Side-chain replacements in a minibinder against adenosylcobinamide kinase

The target was bacterial adenosylcobinamide kinase: MLDLTFILGGCRSGKSRHALELAEQSGVQDKFFLATCQAFDPEMQDRIAKHRSERGPGWTTLEEPLNIPVLLERTSCSSSLILLDCLTLWVSNLLMEDKDEAWIHAQLDSLEQGLQAAPGPVLVVSNEVGQGIVPDNPMARRFRDLVGWMNQRVAAKANRVVWMVAGLPMRVKG

The starting minibinder was: SDKEERYLYLLLIQIVILIADFADDDEDYEFDFKDKNGNQLRAIASTHEEDGKLYIKAKIIDKNGKELAKKDAVLEIN

Predicted complex (target, then binder):
Amino acid sequence: MLDLTFILGGCRSGKSRHALELAEQSGVQDKFFLATCQAFDPEMQDRIAKHRSERGPGWTTLEEPLNIPVLLERTSCSSSLILLDCLTLWVSNLLMEDKDEAWIHAQLDSLEQGLQAAPGPVLVVSNEVGQGIVPDNPMARRFRDLVGWMNQRVAAKANRVVWMVAGLPMRVKG
Amino acid sequence: SDKEERYLYLLLIQIVILIADFADDDEDYEFDFKDKNGNQLRAIASTHEEDGKLYIKAKIIDKNGKELAKKDAVLEIN
Repeated sequence: MLDLTFILGGCRSGKSRHALELAEQSGVQDKFFLATCQAFDPEMQDRIAKHRSERGPGWTTLEEPLNIPVLLERTSCSSSLILLDCLTLWVSNLLMEDKDEAWIHAQLDSLEQGLQAAPGPVLVVSNEVGQGIVPDNPMARRFRDLVGWMNQRVAAKANRVVWMVAGLPMRVKG
Repeated sequence: SDKEERYLYLLLIQIVILIADFADDDEDYEFDFKDKNGNQLRAIASTHEEDGKLYIKAKIIDKNGKELAKKDAVLEIN
């Protein structure tokens, strides 16, 4: 049975904090944090970790910039919760691989299949930052379009969609 | 090359996305890193908050200080 919550928001909206709050409120003991941030700069990773709330016992952090569908399959089970943070950076990582459109669409399809098949609860965080990035070249437009398209696909599959506004959750679906 | 320019531009987008989530008002960021080929690079970014908007300026420079790429963004603060 699908238990998928999709959390969206712009900058400083509280989306990651709200996802952590929902995870703690779930009562699930074993929780996996799937981090998509690129692991090429330890100082940037430190800032990201400091920004995110300290995670208590029961959390395992897994850093995976690319193979999220594989990692999701390997970590999901009926007795655990998965928090994926964030989908927007994952799309950026896919684009950095300089692959064709068919490969990118196959990655998005694999993610959707993994989310649909997950036996436990899944929380997915995504940024709506694309509106603030000036689409002044083809790559910026492609990034914006891919993020928007993927957000629509995940939202269509999710049981719950939460839009974060000024730190307040607005439930727009479910 | 076109592949290198694409890489640097996507990296700037990632920096903007990350800064948008955690930046305080009027912060400066400086990161030294190596690209896929081992070249030493530096990312420099600054933020400015005004009238409910977050302005982000980001660039990547090489070891000699030459600007290789830049990206600006203006984001609404929710």

Every structure and every change in binding described here came from prediction, not from measurement.

The first mutant combined Q14→E, L18→I and F31→L. Relative to the parent, the best design so far, it was predicted to disfavor complex formation. In the binder's helix, Q14 had hydrogen-bonded to target S92 and N93, and glutamate kept neither bond. In the first strand, F31 had touched target D41, E43, M44 and R47, whereas leucine reached only M44. Either loss could have outweighed the contact I18 added with target F40.

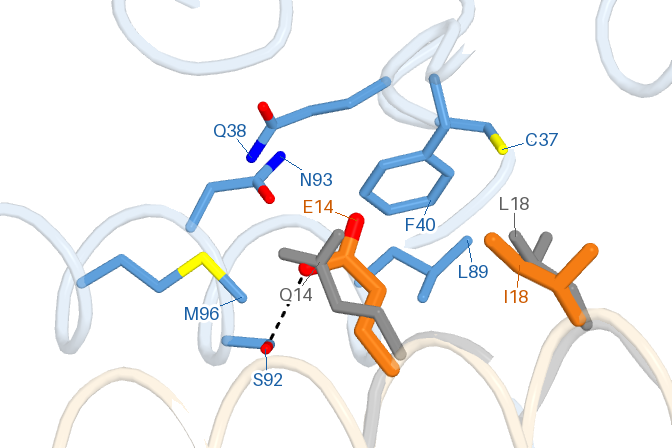
Q14→E and L18→I near target F40, S92 and N93, with old side chains gray, new ones orange and target residues blue. In every panel, a dashed line is a polar contact in that particular model; the text goes by what most predictions agree on, which may be fewer bonds.

Carrying L18→I and D26→N, the binder was expected to bind no differently from the parent. Isoleucine met the same target C37, M44 and L89 as leucine, suggesting that this nonpolar patch accepted either shape. Binder position 26, in the first strand, made no lasting contact before or after.

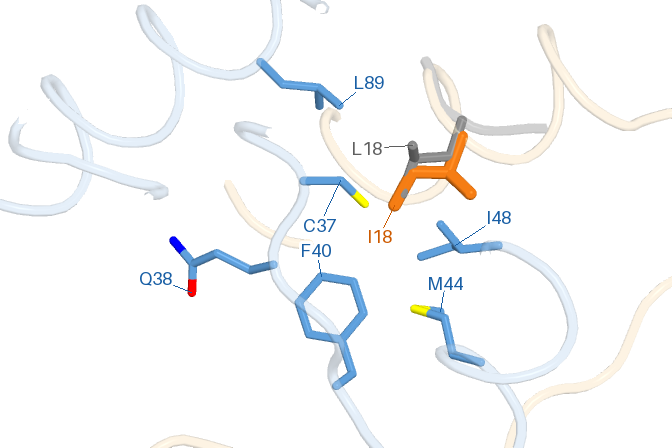
L18→I beside target C37, M44 and L89.

For Y7→F with Y9→R, the predicted verdict was neutral. Helix position 7 rested against target M96 with or without its hydroxyl. Arginine at 9 stayed beside target N137 but gave up tyrosine's hydrogen bond to it and the contact with A140, apparently at little cost.

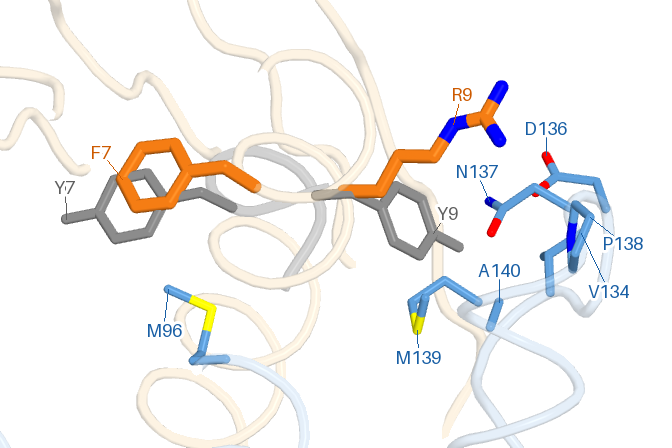
Y7→F and Y9→R near target M96, N137 and A140.

The mutant with E30→D and F31→H matched the parent in modelled binding. Histidine lost target M44 and R47 but hydrogen-bonded to E43, perhaps an even trade of packing for a polar bond. Binder position 30 went from grazing target E43 to having no regular partner.

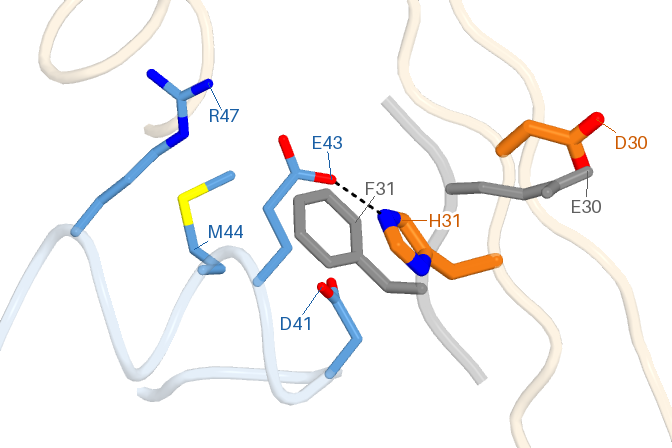
E30→D and F31→H near target D41, E43, M44 and R47.

With F31→Y and E76→F, computed affinity was similar to the parent's. Tyrosine left target E43, M44 and R47, kept D41 and hydrogen-bonded to the backbone of F40. In the binder's fourth strand, position 76 only brushed target C11 either way, so the new ring found little surface to cover.

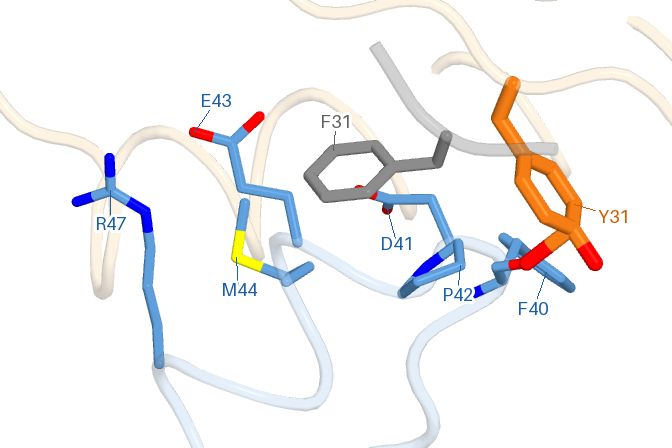
F31→Y near target F40, D41 and M44.

According to the model, L10→A with D21→E likely enhanced binding. Both sat in the helix and kept their partners: alanine still touched target L95, M96 and M139, and glutamate retained the salt bridge to target K15 and the hydrogen bond to N127. Nearby, binder L11 gained target M96, and binder I13 gained target M139. A smaller side chain and a longer acid may have let the helix settle differently, but neither replacement was tested alone. This mutant became the parent.

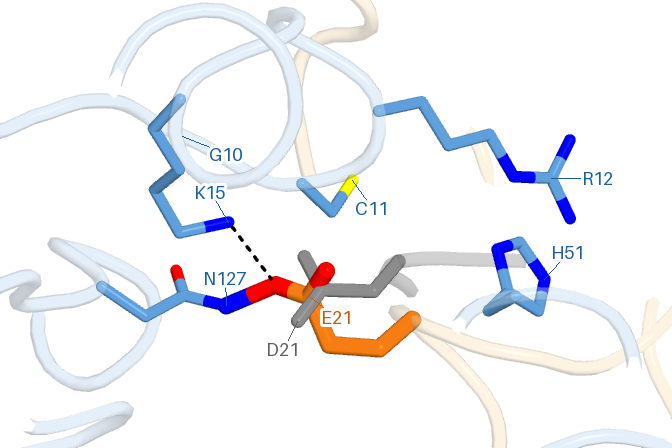
D21→E beside target K15 and N127.

Relative to that parent, F22→A with A23→V was predicted to disfavor complex formation. At the end of the helix, F22 had lain against target M44, I48 and H51, while alanine touched only R47 and probably left that surface uncovered. Loop position 23 kept its backbone hydrogen bond to target R12.

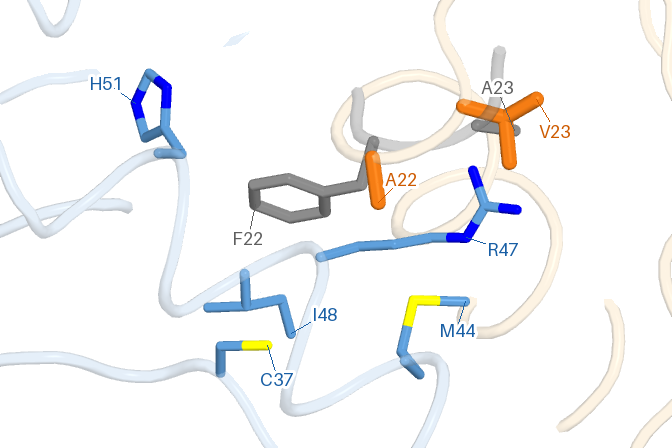
F22→A and A23→V near target M44, R47, I48 and H51.

Carrying L18→I, F22→I and A23→F, the binder was expected to bind more strongly than the parent. I22 kept target I48 and H51 and leaned on R47, while F23 added side-chain contact with target M44 and R47 without losing its backbone bond. I18 exchanged target L89 for C37 and M44. Moving the ring into the loop may have covered this largely nonpolar surface more fully. All three replacements were carried forward.

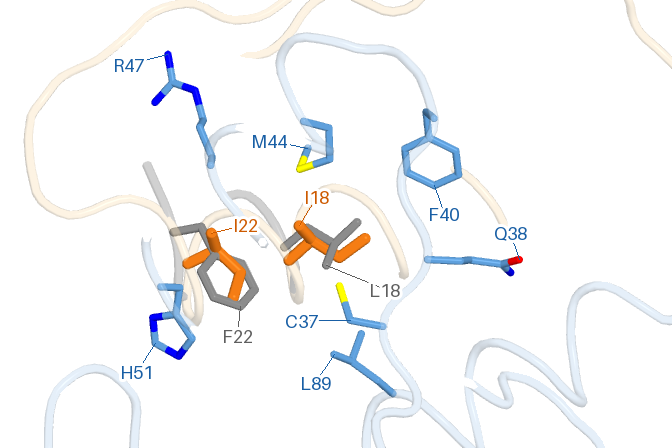
L18→I and F22→I near target C37, M44, R47 and H51.

For K71→I with N78→W, the computed verdict was neutral. Isoleucine, in the fourth strand, stayed against target I133 but lost lysine's salt bridge to D136 and hydrogen bond to the V134 backbone. The terminal tryptophan only skimmed the surface, and the backbone bond to target A166 disappeared. The contacts did not explain why these losses were tolerated.

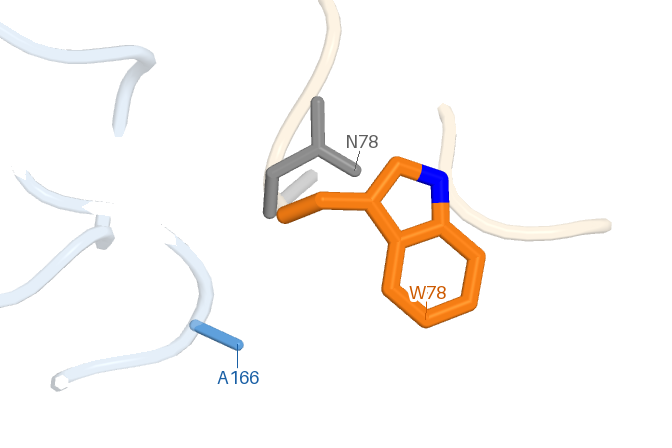
N78→W beside target A166.

The mutant bearing A10→R and F31→Y equalled the parent in predicted binding. Arginine kept alanine's partners, adding a salt bridge to target D98 and a hydrogen bond to the L95 backbone. Tyrosine touched target F40 and D41, as phenylalanine had. Losses elsewhere, including the bond from binder F23 to target R12, may have cancelled any benefit.

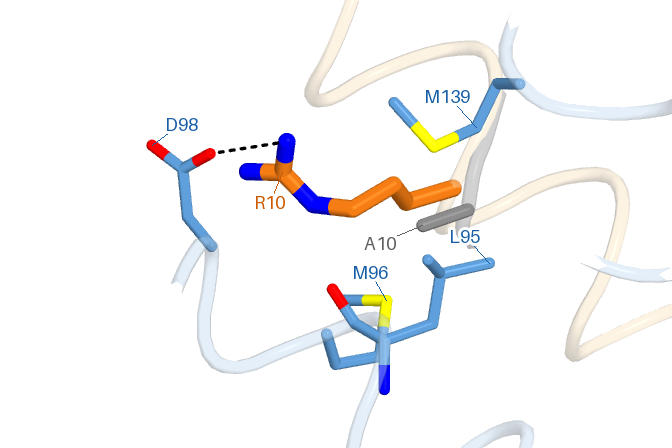
A10→R near target L95, M96, D98 and M139.

With I13→V and I22→Y, computed affinity was lower than the parent's. In the helix, the shorter valine kept target F143 and found I133 but lost M139 and A140. Tyrosine swapped target R47 for C37, and binder R6 lost its salt bridge to target D98. Reduced nonpolar cover at 13 or an awkward ring beside binder F23 could have been responsible.

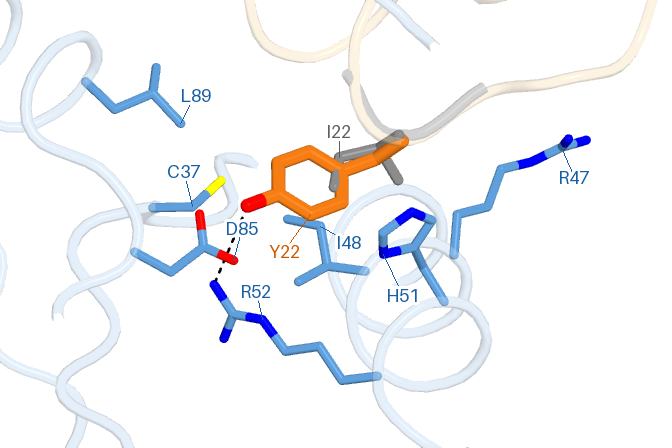
I22→Y near target C37, R47, I48 and H51.

By the model's account, I18→F with E27→L likely diminished binding. Phenylalanine kept isoleucine's partners and added target Q38, but neighboring binder I22 lost target I48, possibly through crowding. In the first strand, leucine could not replace the salt bridge from E27 to target R47 and found no stable contact.

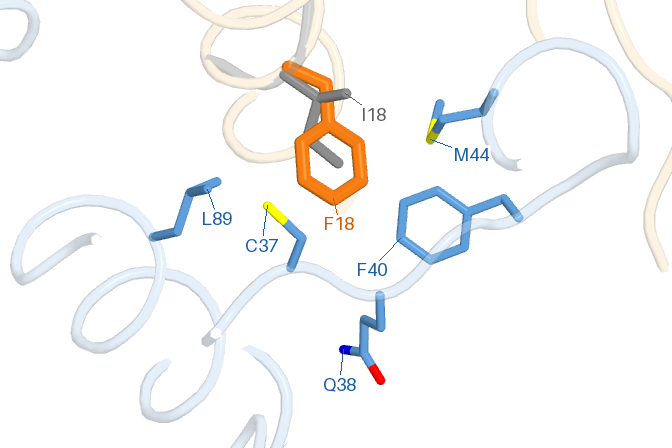
I18→F among target C37, Q38, F40 and M44.

Relative to the parent, Q14→K with D28→E was predicted to favor complex formation. Lysine kept target F40 and the hydrogen bond to N93, though not the one to S92. Position 28, in the first strand, went from grazing target R47 to hydrogen-bonding it through the backbone. Binder I18 and I22 also gained target L89 and M44, respectively, so the benefit may have come partly from closer helix packing. Both replacements entered the parent.

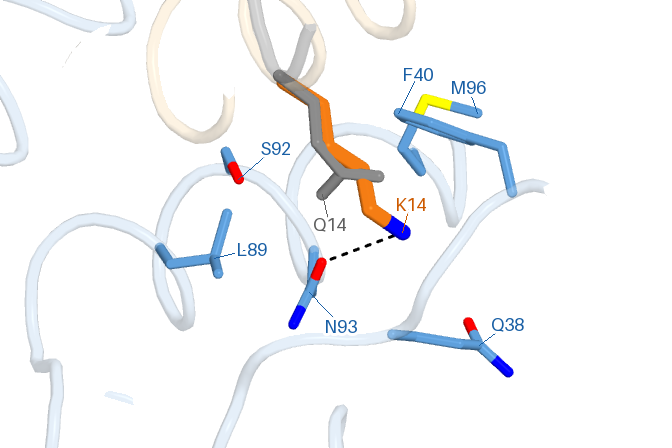
Q14→K near target F40, S92 and N93.

Carrying E30→H, F31→Y and K71→R, the binder was expected to bind more weakly than the parent. Arginine reproduced lysine's contacts with target I133, V134 and D136, histidine remained peripheral, and tyrosine added target D41. These local contacts did not explain the decline, although binder A10, I22 and N78 lost their respective contacts with target M139, M44 and A166.

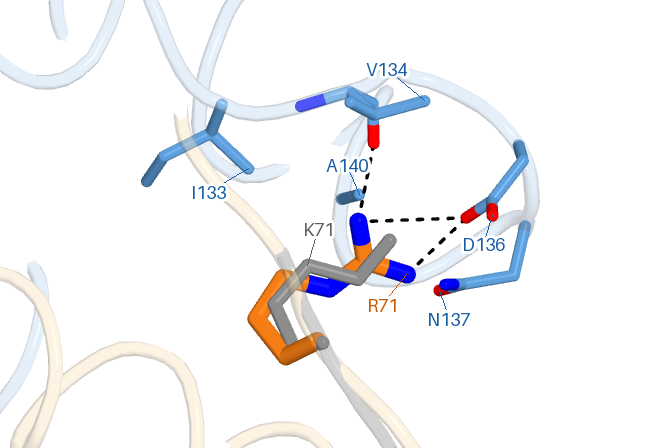
K71→R beside target I133, V134 and D136.

For I17→L with E76→P, the modelled verdict was neutral. In mid-helix, leucine kept target L89, V129 and F143 and added T88, suggesting that either aliphatic shape suited this hydrophobic site. Proline, like glutamate, scarcely reached target C11.

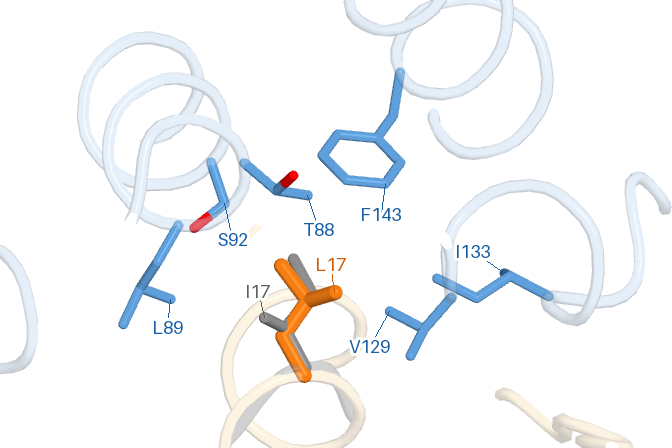
I17→L among target T88, L89, V129 and F143.

The mutant with E27→Q and F31→K fell far short of the parent in predicted binding. Glutamine reduced the salt bridge with target R47 to a hydrogen bond, while lysine left target F40 for a salt bridge with D41. The new charge pair apparently could not make up for the old one and the aromatic contact. The more distant contacts with target M139, M44 and A166 were again lost.

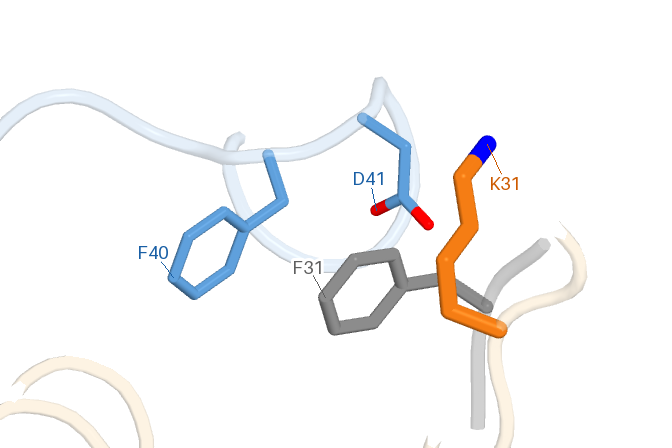
F31→K beside target F40 and D41.

With A20→I and E49→M, computed affinity was far lower than the parent's. Helix residue A20 had only brushed target C11 and V129, whereas isoleucine pressed against C11 and R12 and made a backbone hydrogen bond to the latter. Methionine, in the second strand, removed the salt bridge from E49 to target R12. Binder R6 also lost its bridge to target D98, and binder A10 lost target M96 and M139. The missing charge, or a helix displaced by added bulk, could have caused the drop.

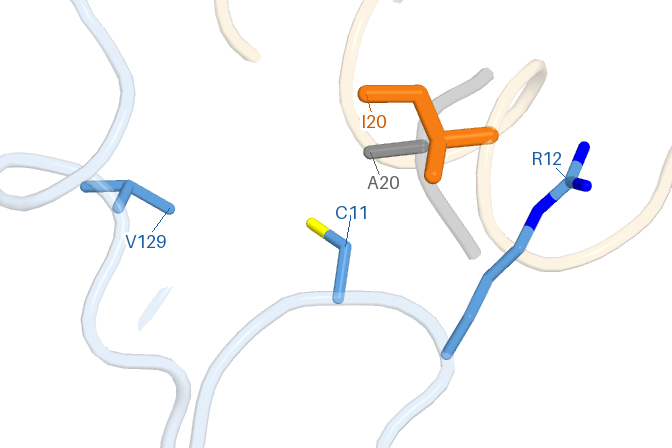
A20→I near target C11, R12 and V129.

The best design carried L10→A, Q14→K, L18→I, D21→E, F22→I, A23→F and D28→E. It had a confidently modelled interface and was predicted to bind far better than the start. Its sequence was: SDKEERYLYALLIKIVIIIAEIFDDDEEYEFDFKDKNGNQLRAIASTHEEDGKLYIKAKIIDKNGKELAKKDAVLEIN

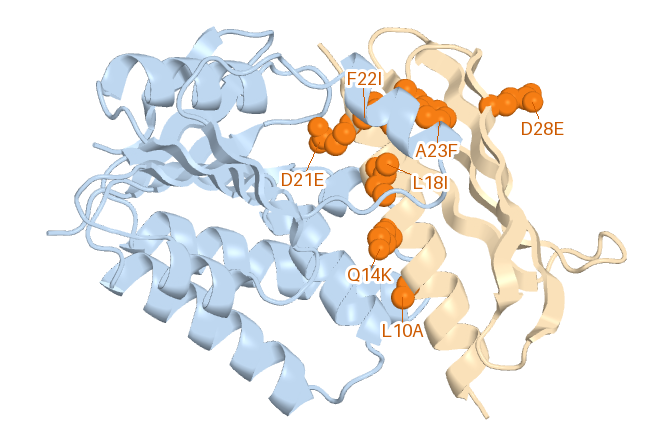
The final complex, with the target pale blue, the binder pale orange and side chains that differ from the start as orange spheres.

The predictions favored a mostly nonpolar helix face bordered by acids, though grouped replacements left each single-position preference an inference. On the binder, that meant isoleucine at 13 and isoleucine or leucine at 17 against target F143, with I18, I22 and F23 covering the surface around target M44. Alanine sufficed at 10, and lysine at 14 preserved the bond to target N93. Binder E21, E27 and E49 paired with target K15, R47 and R12, respectively, while the fourth strand made backbone bonds to target G132 and V134.

The predictions disfavored mutants that removed the acid at binder position 27 or 49, put an acid at 14, shortened 13, or enlarged 18 or 20. The same held for alanine or tyrosine at 22, and for leucine or lysine in place of a ring at 31. Large aromatics at the peripheral positions 76 and 78 came with no predicted gain.